Editing a minibinder against a MerR-type helix-turn-helix protein

The starting design was a 69-residue minibinder, an opening loop followed by two helices, set against an HTH merR-type domain-containing protein from Pediococcus ethanolidurans. All structures and binding outcomes described here came from computation, and none was measured.

Target sequence: MKIKDAAKLIGIPTETIYYYERAGIIPKVGRDKSGYRDYQTSDLNWLFMVKRFRQTGFSVASIKRFTDMLVSPEDHREEEKQFLNNQLAEVDQKIIALQESKAMLKYKIETFDYHLGLANDKEHPTPEKMWENPNFNLD

Starting design: NGEGPPDPDMTREERTLYMQLYAAESQLEDLNQALKAATASGDEEARRRLLGQIAAVKRRIAEIERALD

Predicted structure:
Amino acid sequence: MKIKDAAKLIGIPTETIYYYERAGIIPKVGRDKSGYRDYQTSDLNWLFMVKRFRQTGFSVASIKRFTDMLVSPEDHREEEKQFLNNQLAEVDQKIIALQESKAMLKYKIETFDYHLGLANDKEHPTPEKMWENPNFNLD
Amino acid sequence: NGEGPPDPDMTREERTLYMQLYAAESQLEDLNQALKAATASGDEEARRRLLGQIAAVKRRIAEIERALD
């Protein structure tokens, strides 16, 4: 298929596809008889994988190292697995941080009326009370 | 073109050159289709004109690719 169709299928701009090939984070795309880039299933799989790595926050440089290992005639399977494990660990850390933020927001929402003084302390609580966190009780 | 934001590591200058490359390659595809039709119909004047246009677009593509190096 042509670059326009590949871009629509993967959901990235054509200029991004050109950039990824030139940056070396996907292998060079084969050409048809007329000299046009002809995207095969393997090229689409590479584009999809790179899109997901970029969305996860992997740098162009790190993806290039991974691509170079995958296409190398030498055996890099342990290093390739290490790369994927490192990626998974980064994703897990982001999930944990987001879960902690979610829990804090849920607590503040559930206690919102209490922090506004609905327990008869004051009609207008101070801003400091809005952000009280029981996990930082220094008493 | 596909849809979505550009990759943040691509410079504005690179993005412009890649968009020009896409336009030039699309033009080359259209010209080659027209050349195939002119050849099939025996229109030699159109065939010569299209060959000249194809050569010019190929030179433009090479210029864009050098600018990206």
């Amino acid at each position: 298929m042509k670059i326009k169709d590949a871009a629509k299928l993967i959901g990235i701009p054509t200029e991004t596809i050109y950039y990824y090939e030139r940056a070396g984070i996907i292998p060079k795309v084969g050409r048809d008889k007329s000299g046009y880039r002809d995207y095969q299933t393997s090229d689409l799989n590479w584009l999809f994988m790179v899109k997901r790595f970029r969305q996860t926050g992997f740098s162009v440089a790190s993806i290039k190292r991974f691509t170079d290992m995958l296409v190398s005639p030498e055996d890099h399977r342990e290093e390739e697995k290490q790369f994927l494990n490192n990626q998974l660990a980064e994703v897990d850390q982001k999930i944990i941080a987001l879960q902690e933020s979610k829990a804090m927001l849920k607590y503040k929402i559930e206690t919102f009326d209490y922090h506004l003084g609905l327990a008869n302390d004051k009609e207008h609580p101070t801003p400091e009370k809005m952000w009280e966190n029981p996990n930082f009780n220094l008493d | 073109n596909g849809e979505g934001p550009p990759d943040p590591d691509m410079t504005r200058e690179e993005r412009t050159l890649y968009m020009q490359l896409y336009a030039a390659e699309s033009q080359l595809e259209d010209l080659n289709q027209a050349l195939k039709a002119a050849t099939a119909s025996g229109d030699e004047e159109a065939r010569r004109r299209l060959l000249g246009q194809i050569a010019a677009v190929k030179r433009r593509i090479a210029e864009i690719e050098r600018a990206l190096d």

The binder's opening loop lay against the target's Y19 and Y20, with the binder's D7 and D9 forming salt bridges to the target's R54. Its first helix ran across the target helix bearing E15, Y18 and Y19 and continued to a target loop holding Y36 and R37. The end of its second helix met the target's R22. Each mutant was made from the best design so far, the current lead, and compared with it.

The first mutant carried D7S. The binder's loop aspartate had rested against the target's Y19 and Y20, with a hydrogen bond to Y20 and a salt bridge to R54. Predicted affinity decreased, and the edit was dropped. The mutant could not be placed reliably on the target, so its contacts were unknown. Serine is short and uncharged, and losing the pairing with arginine was a likely cost.

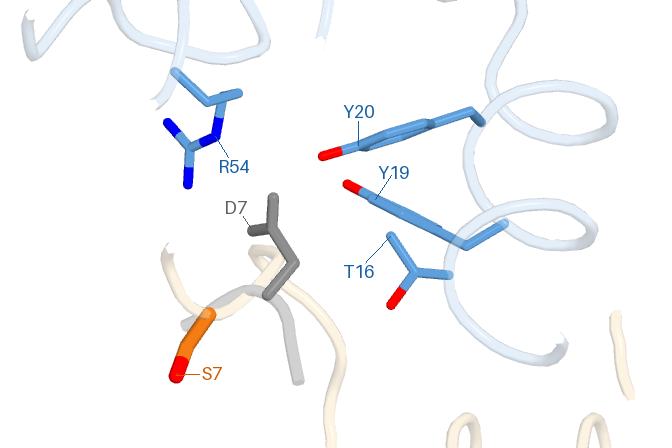
D7S near the target's T16, Y19, Y20 and R54, with the old side chain gray, the new one orange and target residues blue. These views use one predicted model apiece and draw its polar contacts as dashes; the description keeps to bonds found in a majority of the models.

Next, D7F replaced the same aspartate, together with E25D in the first helix, where the glutamate had hydrogen-bonded to the target's Y18 and paired with its R37. The pair was expected to hurt binding and was set aside. No dependable pose emerged. Phenylalanine cannot form a salt bridge and aspartate has less reach than glutamate, so either edit could have been responsible.

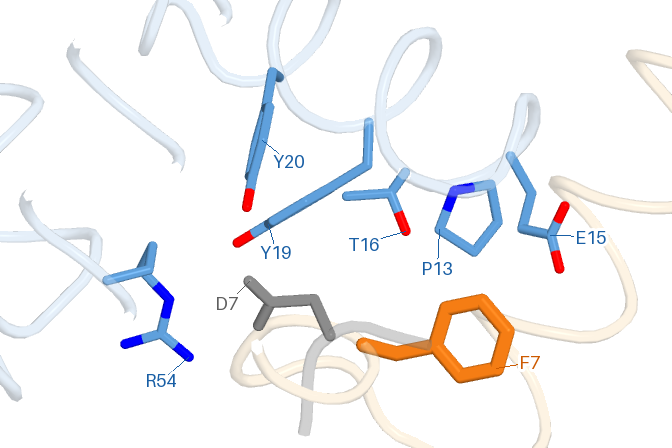
D7F with the target's P13, E15, T16, Y19, Y20 and R54.

M10P changed a loop methionine that had lain against the target's E15 and Y19. Predicted affinity fell, so methionine stayed. The binding geometry was uncertain, but proline restricts the backbone and lacks the long, flexible side chain that could settle against a tyrosine ring.

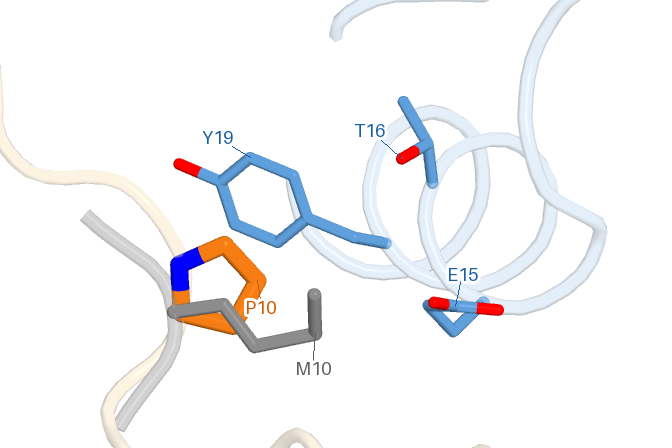
M10P beside the target's E15, T16 and Y19.

Near the start of the binder, E3S replaced a glutamate that only grazed the target's G11, I12 and P13. Predicted affinity was essentially unchanged, and the edit was not kept. The serine's backbone formed a hydrogen bond with that of the target's I12. Such a bond at a loop's edge may gain little over bonding to water.

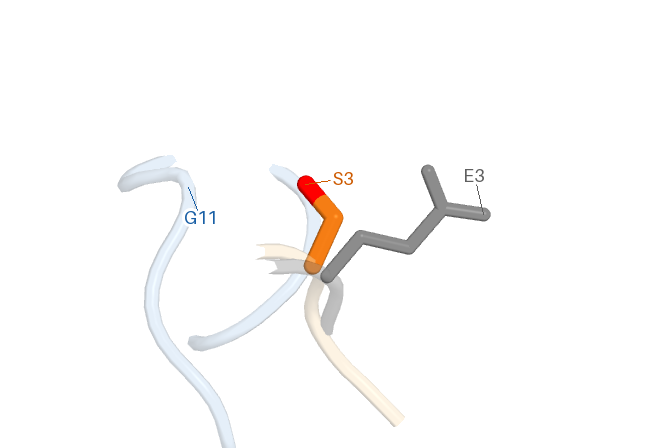
E3S and the target's G11.

Y22M altered a tyrosine in the binder's first helix that had nestled among the target's I3, T14 and Y18. This edit was expected to hurt and was discarded. With no trustworthy pose to inspect, one could only infer that slender methionine covered this patch less well than a broad, rigid ring.

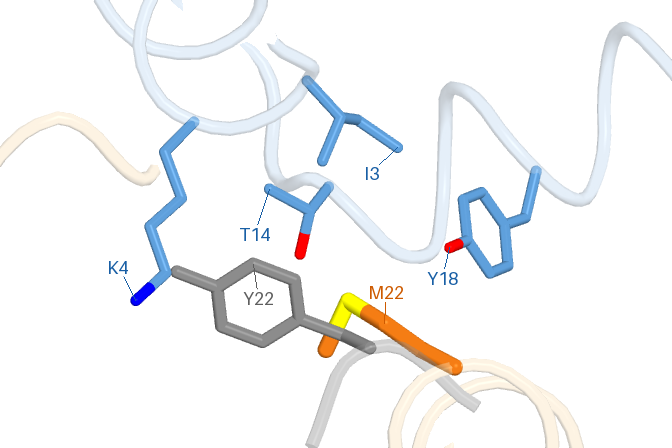
Y22M among the target's I3, K4, T14 and Y18.

One turn earlier, Y18H changed the binder's own Y18, which had touched the target's E15, Y18, Y19 and R22. Here predicted affinity decreased, and the tyrosine was retained. The mutant's placement was unresolved. Histidine is smaller and more polar, and probably made a poorer partner for the target's aromatic rings.

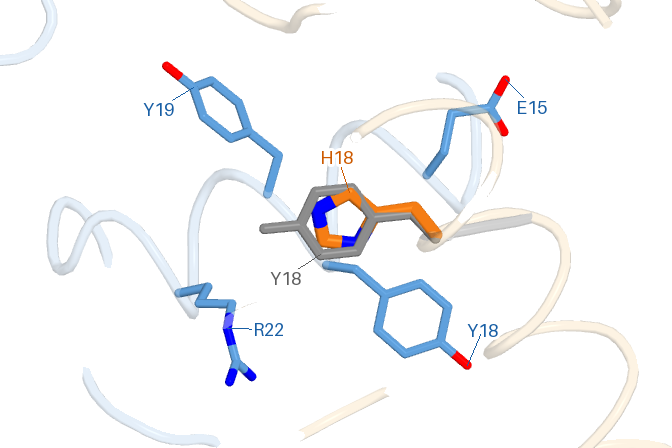
Y18H, laid onto the earlier design's pose, with the target's E15, Y18, Y19 and R22.

In the second helix, E65W replaced a glutamate whose backbone had hydrogen-bonded to the target's R22. The result was a decrease in predicted affinity, and the current lead stood. The model gave no reliable arrangement for the complex. Tryptophan could in principle make the same backbone bond, so the likelier problems were its bulk or the loss of negative charge near the target's arginines.

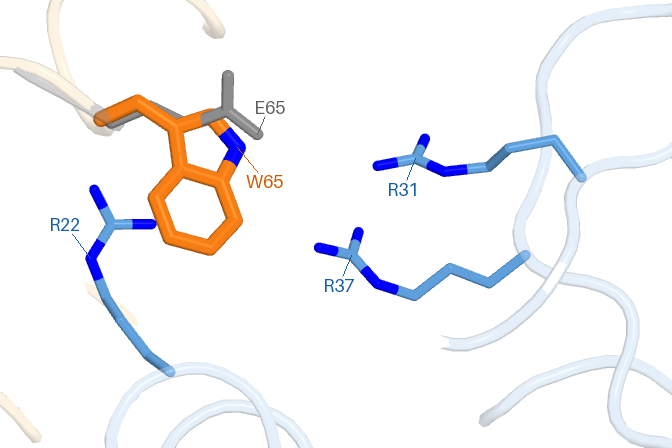
E65W, laid onto the earlier design's pose, near the target's R22, R31 and R37.

Another mutant combined G4S and T39S. The binder's G4 had just brushed the target's P13, while its T39 had no lasting contact with the target. Together they left predicted affinity about the same, and neither was carried forward. The new S4 hydrogen-bonded to the backbone of the target's G11, and S39 stayed out of the interface. As with E3S, added bonding along this edge brought no evident benefit.

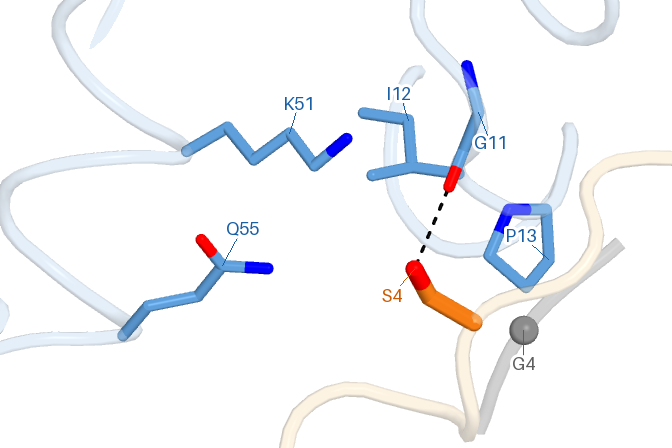
G4S with the target's G11, I12, P13, K51 and Q55.

N32D changed an asparagine in the first helix that had hydrogen-bonded to the target's Y36. Predicted affinity increased, and this mutant became the current lead. Aspartate kept the bond to Y36, so the contacts alone did not explain the gain. A carboxylate may have accepted the tyrosine's hydrogen more strongly, or suited the positive charge of this arginine-bearing target loop.

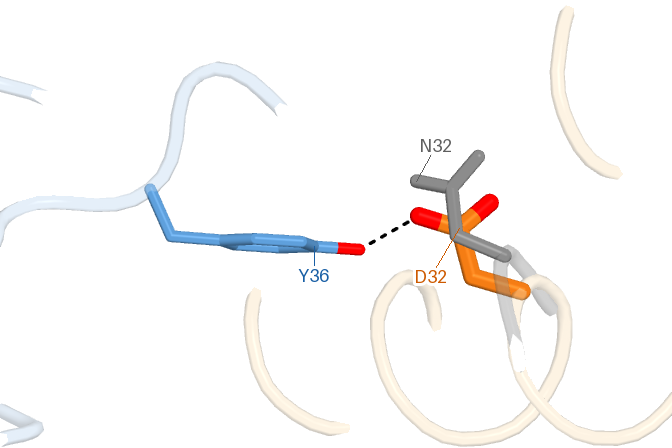
N32D beside the target's Y36.

Near the binder's end, L68F replaced a leucine that had leaned on the target's R22. The edit was expected to hurt, and leucine remained. Phenylalanine also touched R22, but the binder's E65 lost its backbone hydrogen bond to that residue while gaining salt bridges to the target's R31 and R37. The larger ring may have nudged the helix end into a less favorable fit, despite the added charge pairs.

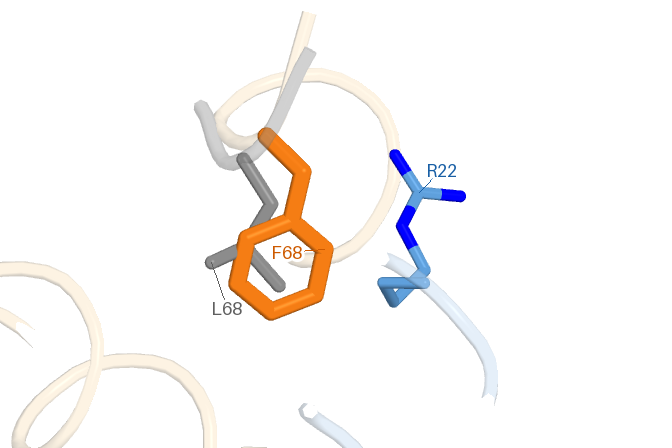
L68F against the target's R22.

L28G removed a side chain from the first helix, where leucine had pressed against the target's Y36 and hydrogen-bonded to it through the backbone. Predicted affinity increased greatly, and the mutant took over as the current lead, with D32 retained. Glycine hardly contacted Y36, and the neighborhood rearranged. The binder's D32 switched its hydrogen bond from Y36 to the target's S34, and its K58 bonded to the backbone of S34. Its E29 lost a backbone bond to Y36 and touched the target's K2, while its M19 left the target's E15. Glycine usually destabilizes a helix, but here removing bulk probably let the target loop settle more comfortably against the binder.

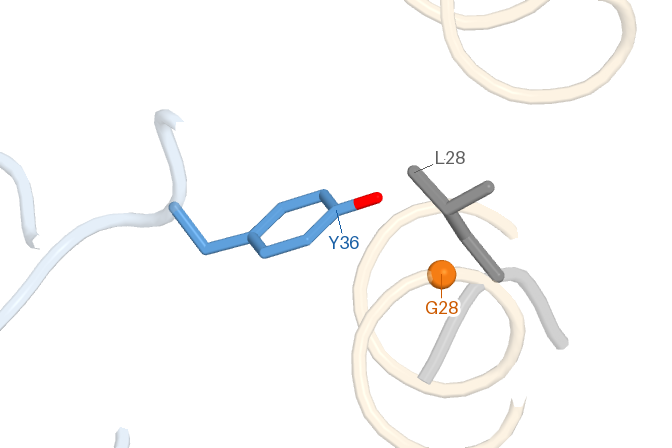
L28G and the target's Y36.

E3G and G28F were then made together. The binder's E3 had skimmed the target's G11, I12 and P13, and its G28 had only faint contact with Y36. Predicted affinity decreased sharply, and both edits were rejected. G3 remained marginal, whereas F28 lay against the target's Y36. The binder's D32 bonded to Y36 again, and its K58 lost the bond to S34. This partial return to the earlier arrangement fit the idea that bulk at position 28 got in the way, although a contribution from E3G could not be excluded.

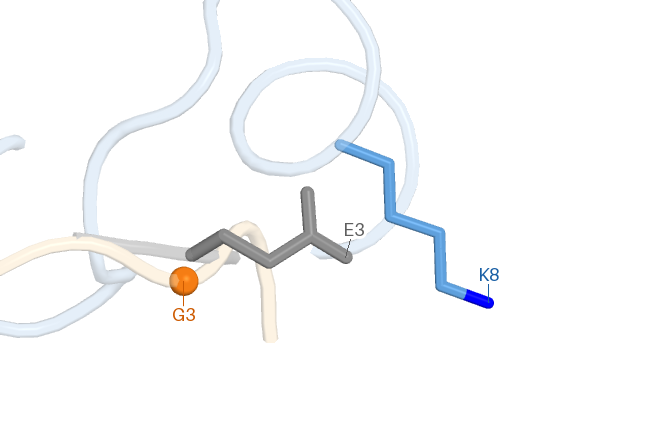
E3G near the target's K8.

In the second helix, I54M replaced an isoleucine that scarcely reached the target's Y36. It made no appreciable difference to predicted affinity, so isoleucine stayed. Methionine did make fuller contact with the ring, but the cost of ordering its flexible side chain may have offset that.

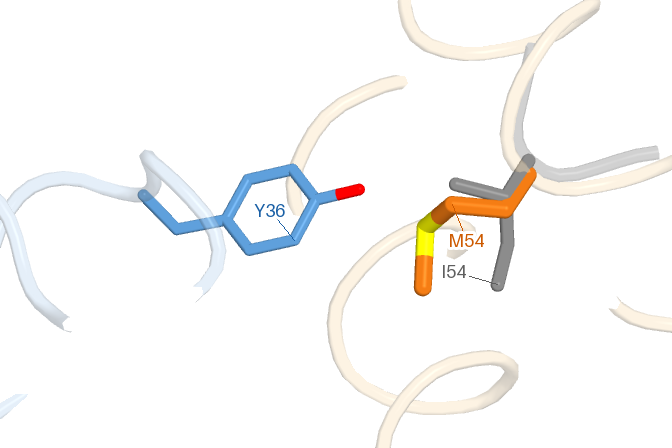
I54M beside the target's Y36.

R15L and M19K were paired in the first helix. The binder's R15 had lain along the target's E15 and formed a salt bridge with it, while its M19 no longer had a steady contact. The combination was expected to help, and both edits entered the current lead. L15 and K19 each touched E15, though neither formed a salt bridge. Leucine may have covered the glutamate's nonpolar stem while lysine kept a positive charge nearby, but neither edit was tested alone.

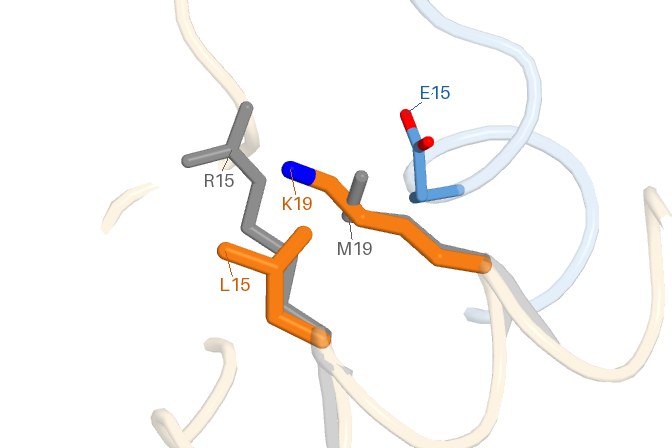
R15L and M19K around the target's E15.

G4F came with L21I. The binder's G4 had made only glancing contact with the target's P13, and its L21 had sat against the target's Y18. Predicted affinity went down, and the pair was not adopted. F4 spread over the target's G11, I12 and P13, and I21 still touched Y18, so the contacts offered no clear explanation. The loop may have needed glycine's flexibility or a small residue, or isoleucine's branching near the backbone may have suited the helix less well.

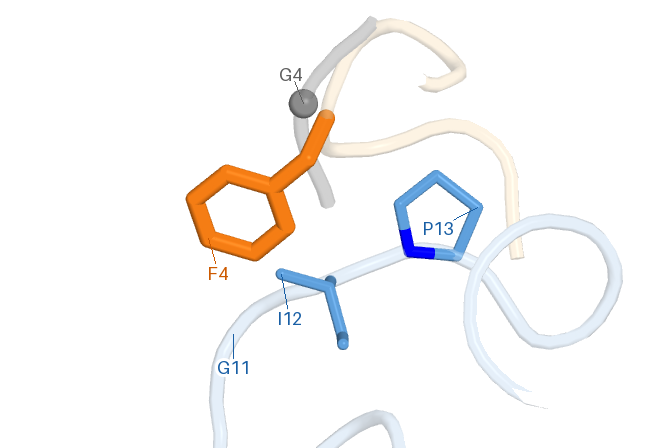
G4F with the target's G11, I12 and P13.

G2N changed a binder glycine that had lightly touched the target's A7, K8, I12 and P13. Predicted affinity held about level, and glycine was kept. Asparagine just grazed the target's G11, while the binder's E3 moved against A7, I12 and P13. The tip of the loop apparently could adopt different arrangements of similar worth.

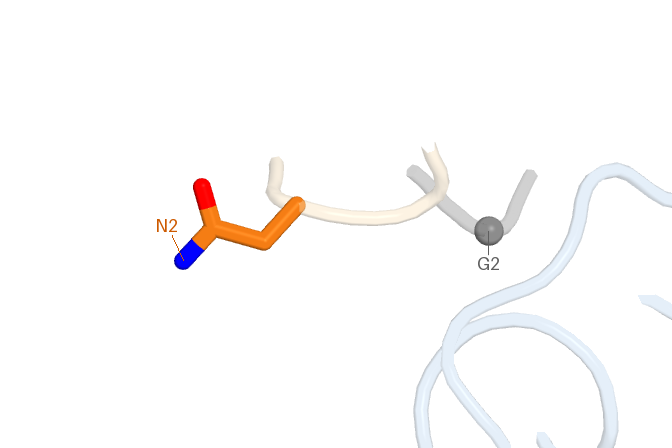
G2N, with the old binder laid onto the new pose and no target residue close enough to be drawn.

The best design overall carried R15L, M19K, L28G and N32D. Its predicted affinity was far higher than that of the start, and its interface was modelled with confidence.

Final design: NGEGPPDPDMTREELTLYKQLYAAESQGEDLDQALKAATASGDEEARRRLLGQIAAVKRRIAEIERALD

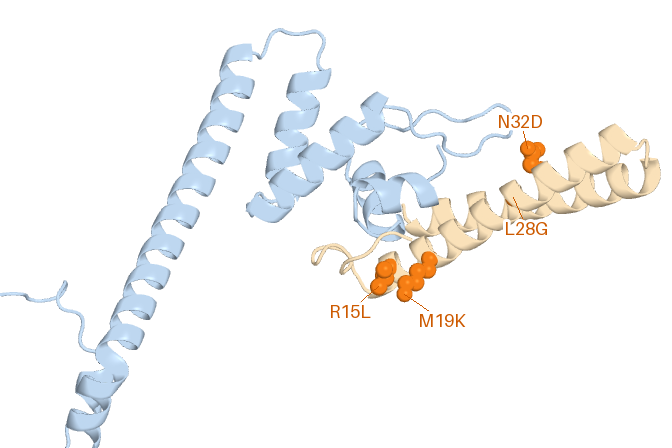
The whole final complex, with the target pale blue, the binder pale orange and side chains that differ from the start as orange spheres.

Taken together, the predictions favored an aromatic center flanked by acidic residues. The binder's Y18 and Y22 covered the target's Y18 and its neighbors, with support from the binder's M10 and L21. Around them, the binder's D7 and D9 paired with the target's R54, its E25 with R37, its E65 with R31 and R37, and its D69 with R22. Beside the target's S34 and Y36, the predictions favored no side chain at binder position 28 and aspartate at 32, with K58 reaching the target backbone. Near the target's E15 they favored leucine at 15 and lysine at 19 as a pair.

They argued against removing the acid at binder position 7 or 65, replacing the central tyrosines with smaller residues, putting proline at 10, or adding bulk at 28 or 68. Extra contacts from the binder's first few residues or from position 54 brought no predicted gain. What this target appeared to want was rings against its tyrosines, carboxylates near its arginines, and room for the loop carrying Y36.